# A nanobody against Mini-ribonuclease 3

The surface that this nanobody covered on Mini-ribonuclease 3, from Bacillota, was mostly helical, with leucines and a proline lying among aspartates and arginines. All structures and outcomes described here were computed, not measured.

Target sequence: MEQNQAPLCDRGQIQMLAYAYMGDALYDAFVRDRLIRRHPGETAHQLHLRAVRVVRCGAQAKTALGILDSLTPQERDIFRRGRNAKSPTVPKNADVGEYRLATGFEALLGYLHLHGNGERLQEILALCEAQGWEDE

Starting nanobody: QVQLAETGGGLVQPGGARTLSCAASESLSNIQLIGWYRQAPGKPRELVAEINRKGWTRYGDSLKGRFTISRDNAANTVNLQMNNLAPEDTALYYCNAEKVEGGRLNEYWGQGTQVTVSS

Predicted structure:
């Protein structure tokens, strides 16, 4: 069975795209939590419009590039493998480079979560927020 | 565009040492990740060593302890010191760089330099 990418659980082959699948949800939840706290009087619709601008592939790609120097060698390897994972489809009109960067970013977040590295995950998310989001 | 030029390859006896150098056409401070890959005949290309702008390094799994990567910012080069070379280290060694440009992460490769370890 594949090695070194398996979590503490040793669940066999958790693929990079499955890590990204998880990371997408984690980042979305984090962004929503932060936006609600920053904008306590806004409707869910207004908050949704802000969140979309932060979680879209282009915004995630910019965030990923901004934190590259803060990643450990192992984290950079996970990001690279997620970025290089073959996706069956790229959204129509998406920039392929941005989509791949976003996928690598999400794979890193999912990896940290599934391997029980919650403290490091929160550090990475704080760095992402510190970059500044365009909804501000 | 980043251009990468490798030097230092050649023939080495088993147990010998050799230093490879990769000269970059731009300041290393503009290159997020730079390092070395190798490809032996009939094998896939594999990571040898890489170093980021903070000096954090990563080595290929089978190469720990024998190879050392370093940056020389004044010379604008990245060097690979290879010690205790063995025939299985015979390969074409490539410099590789990753650079953030205009919201993209671009990858650059050198031409490669041959290292041959013969008994």
């Amino acid at each position: 069975m594949e090695q070194n990418q398996a979590p503490l659980c040793d669940r066999g082959q958790i693929q990079m795209l499955a890590y990204a699948y998880m990371g997408d949800a984690l980042y979305d939840a984090f962004v929503r939590d932060r936006l609600i706290r920053r904008h306590p009087g806004e409707t869910a619709h207004q908050l949704h419009l802000r969140a979309v601008r932060v979680v879209r592939c282009g915004a995630q790609a910019k965030t990923a590039l901004g934190i590259l120097d803060s990643l450990t060698p192992q984290e950079r390897d996970i990001f690279r493998r997620g970025r290089n994972a073959k996706s069956p489809t790229v959204p129509k009109n998406a920039d392929v480079g941005e989509y791949r960067l976003a996928t690598g970013f999400e794979a890193l977040l999912g990896y940290l979560h599934l391997h029980g590295n919650g403290e490091r995950l929160q550090e990475i998310l704080a760095l992402c927020e510190a970059q500044g989001w365009e909804d501000e | 565009q980043v251009q990468l030029a490798e030097t230092g390859g050649g023939l080495v006896q088993p147990g010998g040492a050799r230093t490879l150098s990769c000269a970059a056409s731009e300041s290393l401070s503009n290159i997020q990740l730079i390092g070395w890959y190798r490809q032996a005949p009939g094998k896939p290309r594999e990571l040898v060593a890489e170093i980021n702008r903070k000096g954090w390094t990563r080595y290929g799994d089978s190469l720990k302890g024998r190879f050392t990567i370093s940056r020389d910012n004044a010379a604008n080069t990245v060097n690979l010191q290879m010690n205790n070379l063995a025939p299985e280290d015979t390969a074409l060694y490539y410099c590789n760089a990753e650079k953030v440009e205009g919201g993209r992460l671009n990858e650059y490769w050198g031409q490669g330099t041959q290292v041959t370890v013969s008994s």

Numbering runs sequentially along each chain and follows no antibody scheme. Each candidate was built on and compared with the best design so far, called the reference.

## R53→Y, R58→K and R104→T

Binder R53, R58 and R104 formed salt bridges with target D69, D77 and D95, respectively. Swapping all three gave a far worse predicted binder. No reliable pose emerged; lost charge pairing at 53 and 104 was a plausible cause.

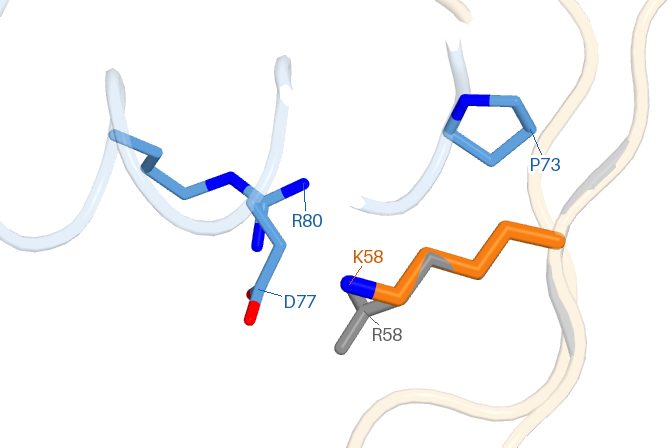
R58→K overlaid on the earlier pose near target P73, D77 and R80, with the old side chain gray, the new one orange and target residues blue. Here and below, any dashes link polar atoms that lie close in one sampled model; the text follows the consensus of the predictions, so the two can differ.

## Q32→T

In the binder's CDR1, Q32 only grazed target D69 and R76. With threonine there, the predicted result was a gain over the reference. T32 hydrogen-bonded to D69 and R76, suggesting that its short side chain held a hydroxyl at a suitable distance. This candidate became the reference.

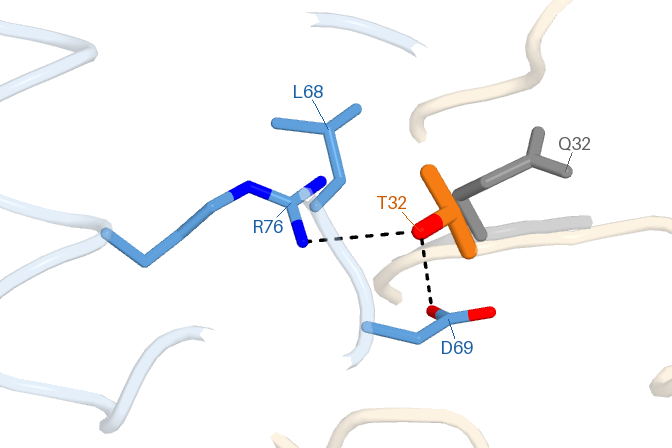
Q32→T beside target L68, D69 and R76.

## T32→K, L33→S and R53→W

Binder T32 bonded to target D69 and R76, L33 rested against R76, and R53 paired with D69. The computed effect of these swaps was to reduce binding greatly. The complex could not be modelled confidently, perhaps because the hold on D69 and R76 was disturbed all at once.

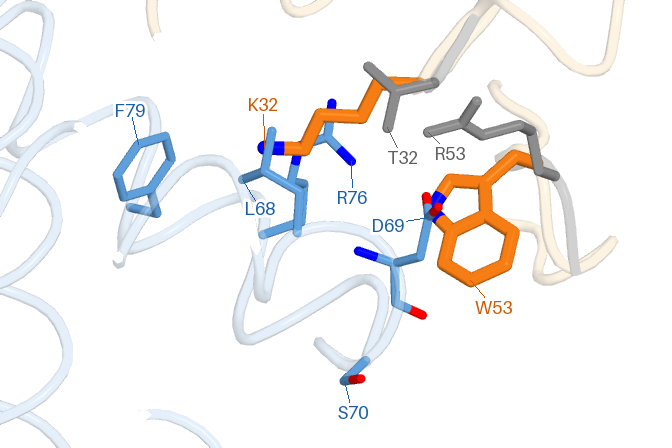
T32→K and R53→W overlaid on the earlier pose near target D69 and R76.

## R53→H and E98→Y

Binder R53 paired with target D69, and E98 in CDR3 with target R76 and R80. Once both were swapped, the predicted interaction was severely undermined. The pose was uncertain, but neither replacement is normally charged, so the salt bridges were probably lost.

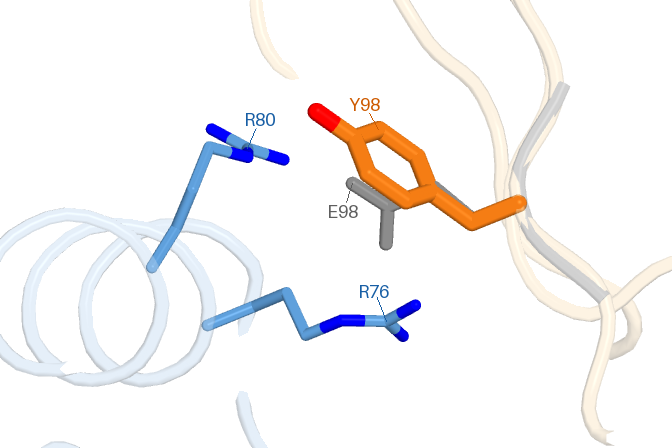
E98→Y overlaid on the earlier pose near target R76 and R80.

## N52→Y

In CDR2, N52 lightly brushed target D69 and L71. The tyrosine candidate was predicted to be a much worse binder. Y52 packed against target P73 and R76, and binder Y37 gained a hydrogen bond to R80, but binder L105 lost its backbone bond to R83. The bulky ring may have shifted the interface.

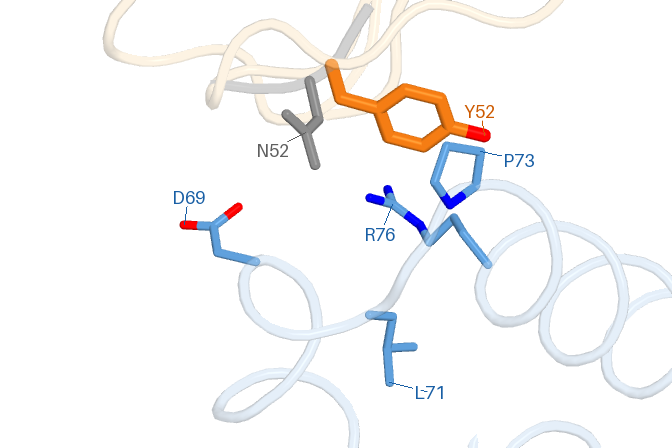
N52→Y among target D69, L71, P73 and R76.

## T32→N and R58→L

Binder T32 bonded to target D69 and R76, while R58 in CDR2 lay against P73 and paired with D77. In the model, these swaps seemed to hurt binding badly. N32 scarcely reached the target, L58 kept the packing without the salt bridge, and binder E98 traded target R80 for R83. Either swap could have been responsible.

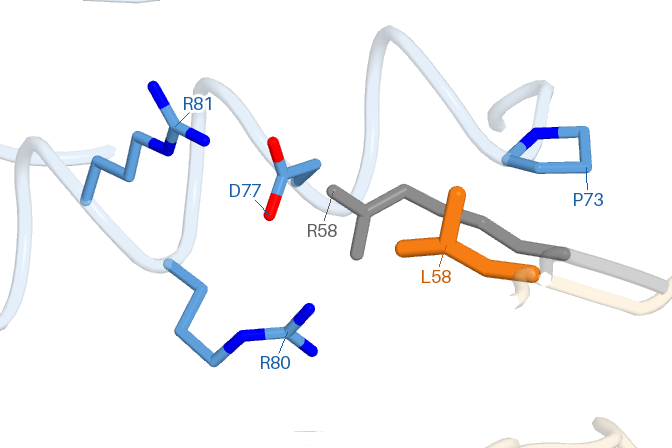
R58→L near target P73, D77 and R80.

## W56→E and R58→L

In CDR2, W56 covered target S70 through P73, and R58 paired with D77 while lying near the like-charged R80. The swaps gave a better predicted binder. E56 touched only P73, while L58 lay against P73, Q74 and D77. Relief of repulsion from R80 may have helped, though neither swap was tested alone. Both entered the reference, which cast suspicion on T32→N in the preceding candidate.

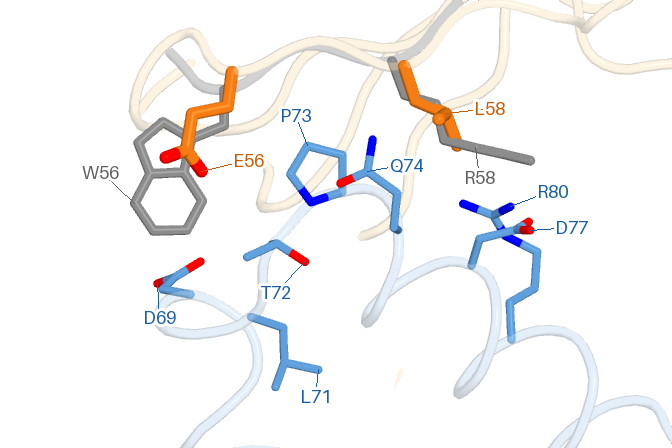
W56→E and R58→L near target P73, Q74, D77 and R80.

## N52→M, E56→Q and E101→A

Binder N52 grazed target L71 and P73, E56 rested on P73, and E101 had no steady partner. The computed result was near parity with the reference. M52 packed against D69, L71 and P73, Q56 stayed on P73, and A101 remained free. Losses elsewhere, including binder K54's hydrogen bond to the D69 backbone, may have offset the added packing.

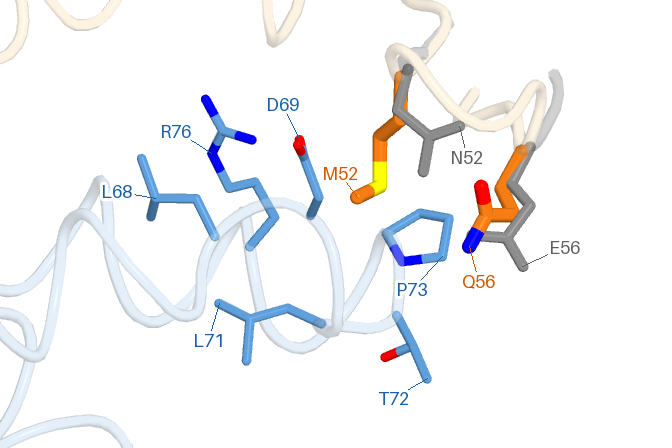
N52→M and E56→Q near target D69, L71 and P73.

## T32→I, E98→D and L105→I

Binder T32 bonded to target D69 and R76, E98 paired with R76 and R80, and L105 nestled among L68, R83 and L101. The expected effect of the swaps was to reduce binding sharply. No dependable pose was found. Although modest, these changes removed a hydroxyl, shortened an acid and moved a branch point, any of which could have spoiled the fit.

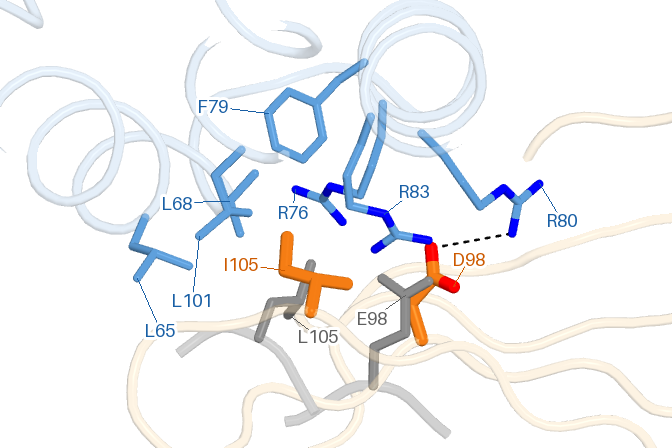
L105→I and E98→D near target L68, R76, R80, R83 and L101.

## L58→K

Binder L58 lay against target P73, Q74 and D77. Once lysine replaced it, the predicted interaction was essentially preserved. K58 packed against D77 without forming a salt bridge, which may explain why the charge brought no benefit. The reference kept leucine.

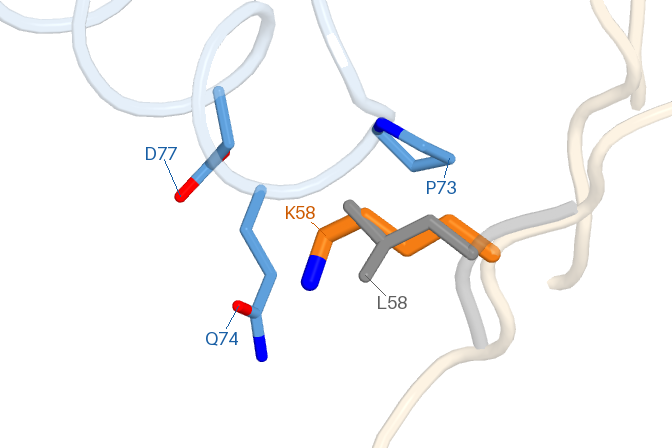
L58→K beside target P73, Q74 and D77.

## K99→V

K99 in CDR3 made no lasting contact with the target. By prediction, this swap was probably neutral. V99 made none either, which likely explained the tolerance. Binder Y37 gained a hydrogen bond to target R80, but the swap was not kept.

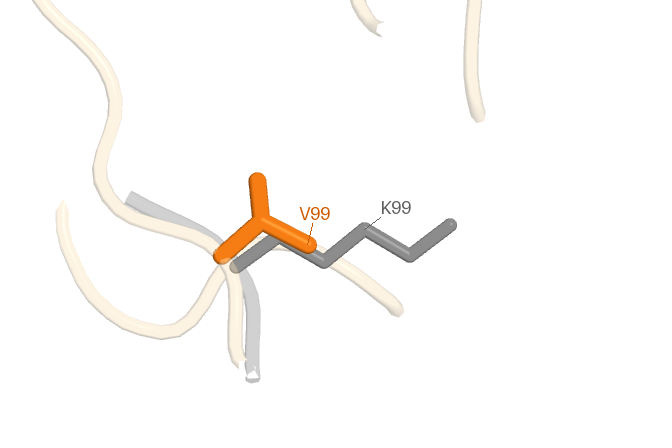
K99→V, with no target residue close enough to draw.

## L33→R and L58→T

Binder L33 leaned on target R76, and L58 on P73, Q74 and D77. In the computation, these swaps seemed to hurt binding greatly. No trustworthy pose resulted. An arginine beside R76 could have been repelled, although the smaller residue at 58 may also have contributed.

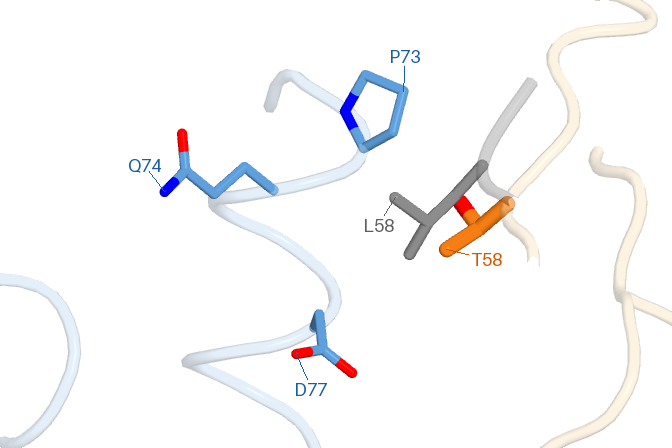
L58→T beside target P73, Q74 and D77.

## E56→L, L58→N and L105→F

Binder E56 and L58 both touched target P73, while L105 in CDR3 sat among L68, R83 and L101. The swaps produced a far worse predicted binder. Its placement was unresolved; phenylalanine may have been too large for the leucine's site, but its effect was not isolated.

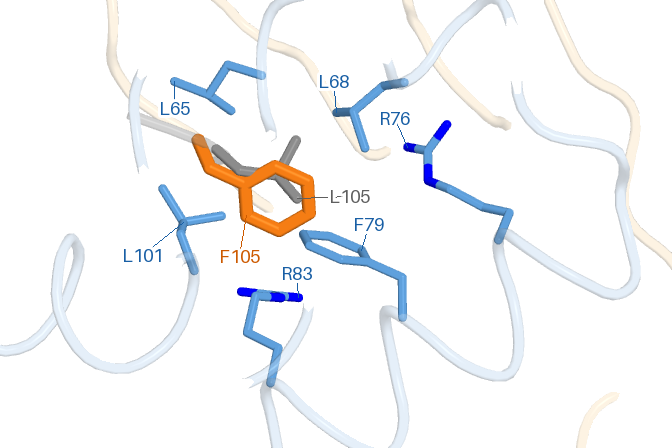
L105→F overlaid on the earlier pose near target L68, R83 and L101.

## T32→D, T57→F and V100→Y

Binder T32 bonded to target D69 and R76, T57 skimmed P73, and V100 packed against L65. The predicted result was a large loss relative to the reference. Without a credible pose, repulsion between D32 and target D69 and crowding by the new rings remained conjectures.

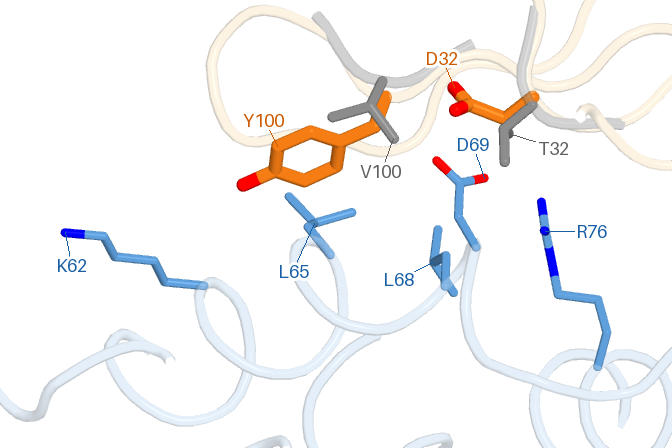
V100→Y and T32→D overlaid on the earlier pose near target L65, D69 and R76.

## N52→M, E56→Q and L58→K

Binder N52, E56 and L58 surrounded target P73, with N52 hardly touching it and L58 also reaching Q74 and D77. The computed effect was to improve binding. All three new residues packed against P73, with M52 also on D69 and K58 on D77. Binder R53 and K54 gained packing against D69, as did T32 against R76.

These swaps had been neutral when divided between earlier candidates, one of which also carried E101→A, so they may have cooperated in seating CDR2. This candidate became the reference.

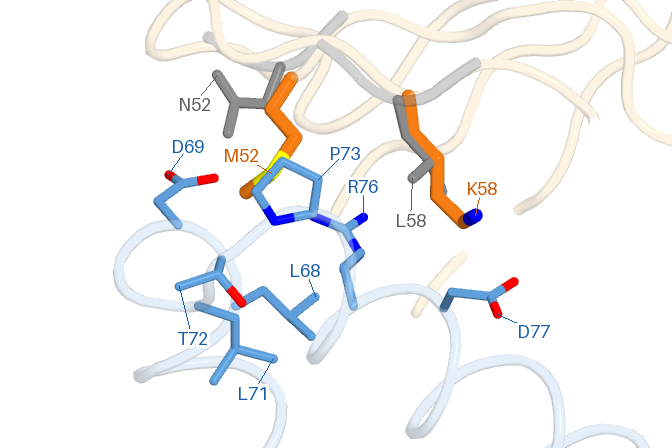
N52→M and L58→K near target D69, P73 and D77.

## T32→N and R104→Y

Binder T32 bonded to target D69 and R76, and R104 in CDR3 paired with D95 in a target loop. Once both were swapped, the modelled interaction was weakened. N32 bonded only to D69, while Y104 hydrogen-bonded to D95 and packed against it and G97. The new contacts apparently did not repay the lost R76 bond and salt bridge.

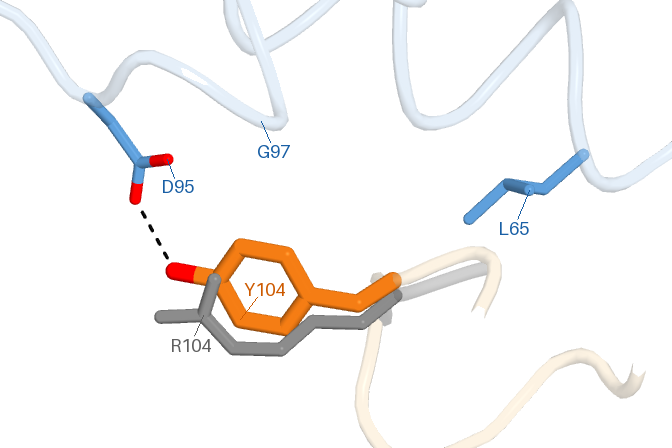
R104→Y near target L65, D95 and G97.

## E98→D and R104→L

Binder E98 and R104 formed salt bridges with target R76 and D95, respectively. This candidate was expected to be a much worse binder. It found no convincing pose. Leucine cannot pair with D95, and aspartate may have fallen short of R76.

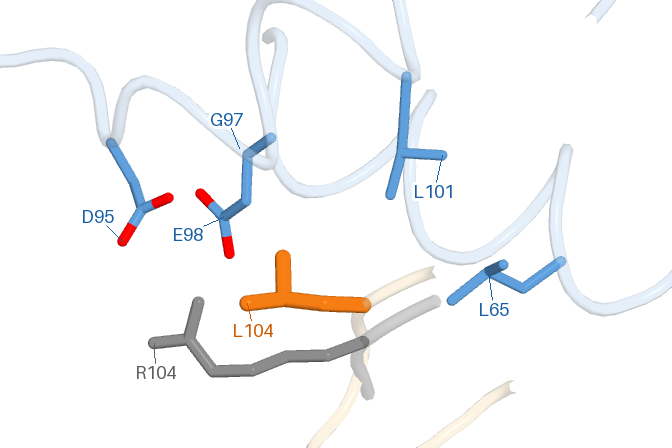
R104→L near target L65, D95, G97 and L101.

## T32→S, M52→N and G55→D

Binder T32 bonded to target D69 and R76, M52 packed against D69 and P73, and G55 had no stable contact. In the model, the swaps seemed to hurt binding. S32 bonded only to R76, N52 merely brushed L71, and D55 found no partner. Binder K54 also lost its packing against D69, so a looser hold on that aspartate was a likely cause.

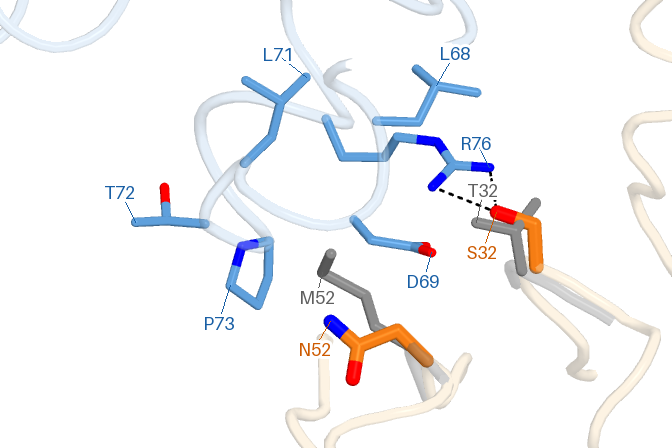
T32→S and M52→N near target D69, L71, P73 and R76.

## What the target wants from a binder

The best design carried Q32→T, N52→M, W56→Q and R58→K. It was predicted to bind far better than the starting nanobody, with a confidently modelled interface.

Final sequence: QVQLAETGGGLVQPGGARTLSCAASESLSNITLIGWYRQAPGKPRELVAEIMRKGQTKYGDSLKGRFTISRDNAANTVNLQMNNLAPEDTALYYCNAEKVEGGRLNEYWGQGTQVTVSS

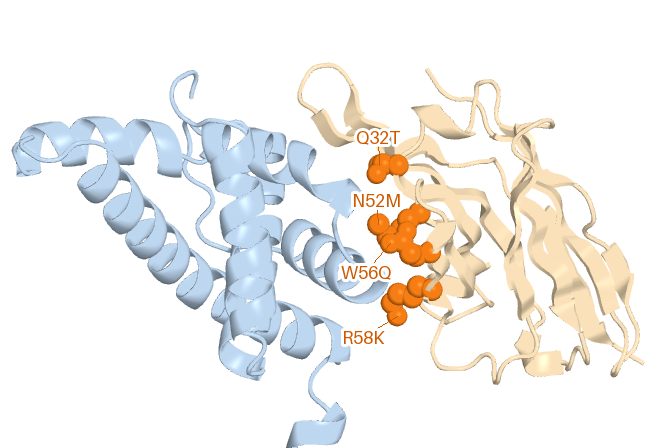
The final complex, with the target pale blue, the binder pale orange and side chains that differ from the start as orange spheres.

The predictions favor a binder that grips target D69 and R76, with threonine at 32 bonding to both and leucine at 33 against R76. Q32→T was the only gain traced to a single swap. Around target P73, they favor the flexible M52, Q56 and K58 together.

They also favor keeping complementary charges: binder R53 for target D69, E50 for R80, E98 for R76 and R104 for D95. Aliphatic side chains suit the target's leucines, with binder V100 on L65 and L105 on L68 and L101.

The predictions argue against tyrosine at 52 and, less certainly because those swaps came in groups, against replacing T32 or L33, removing the charges at 53, 98 or 104, shortening E98, or placing aromatic rings at 100 or 105.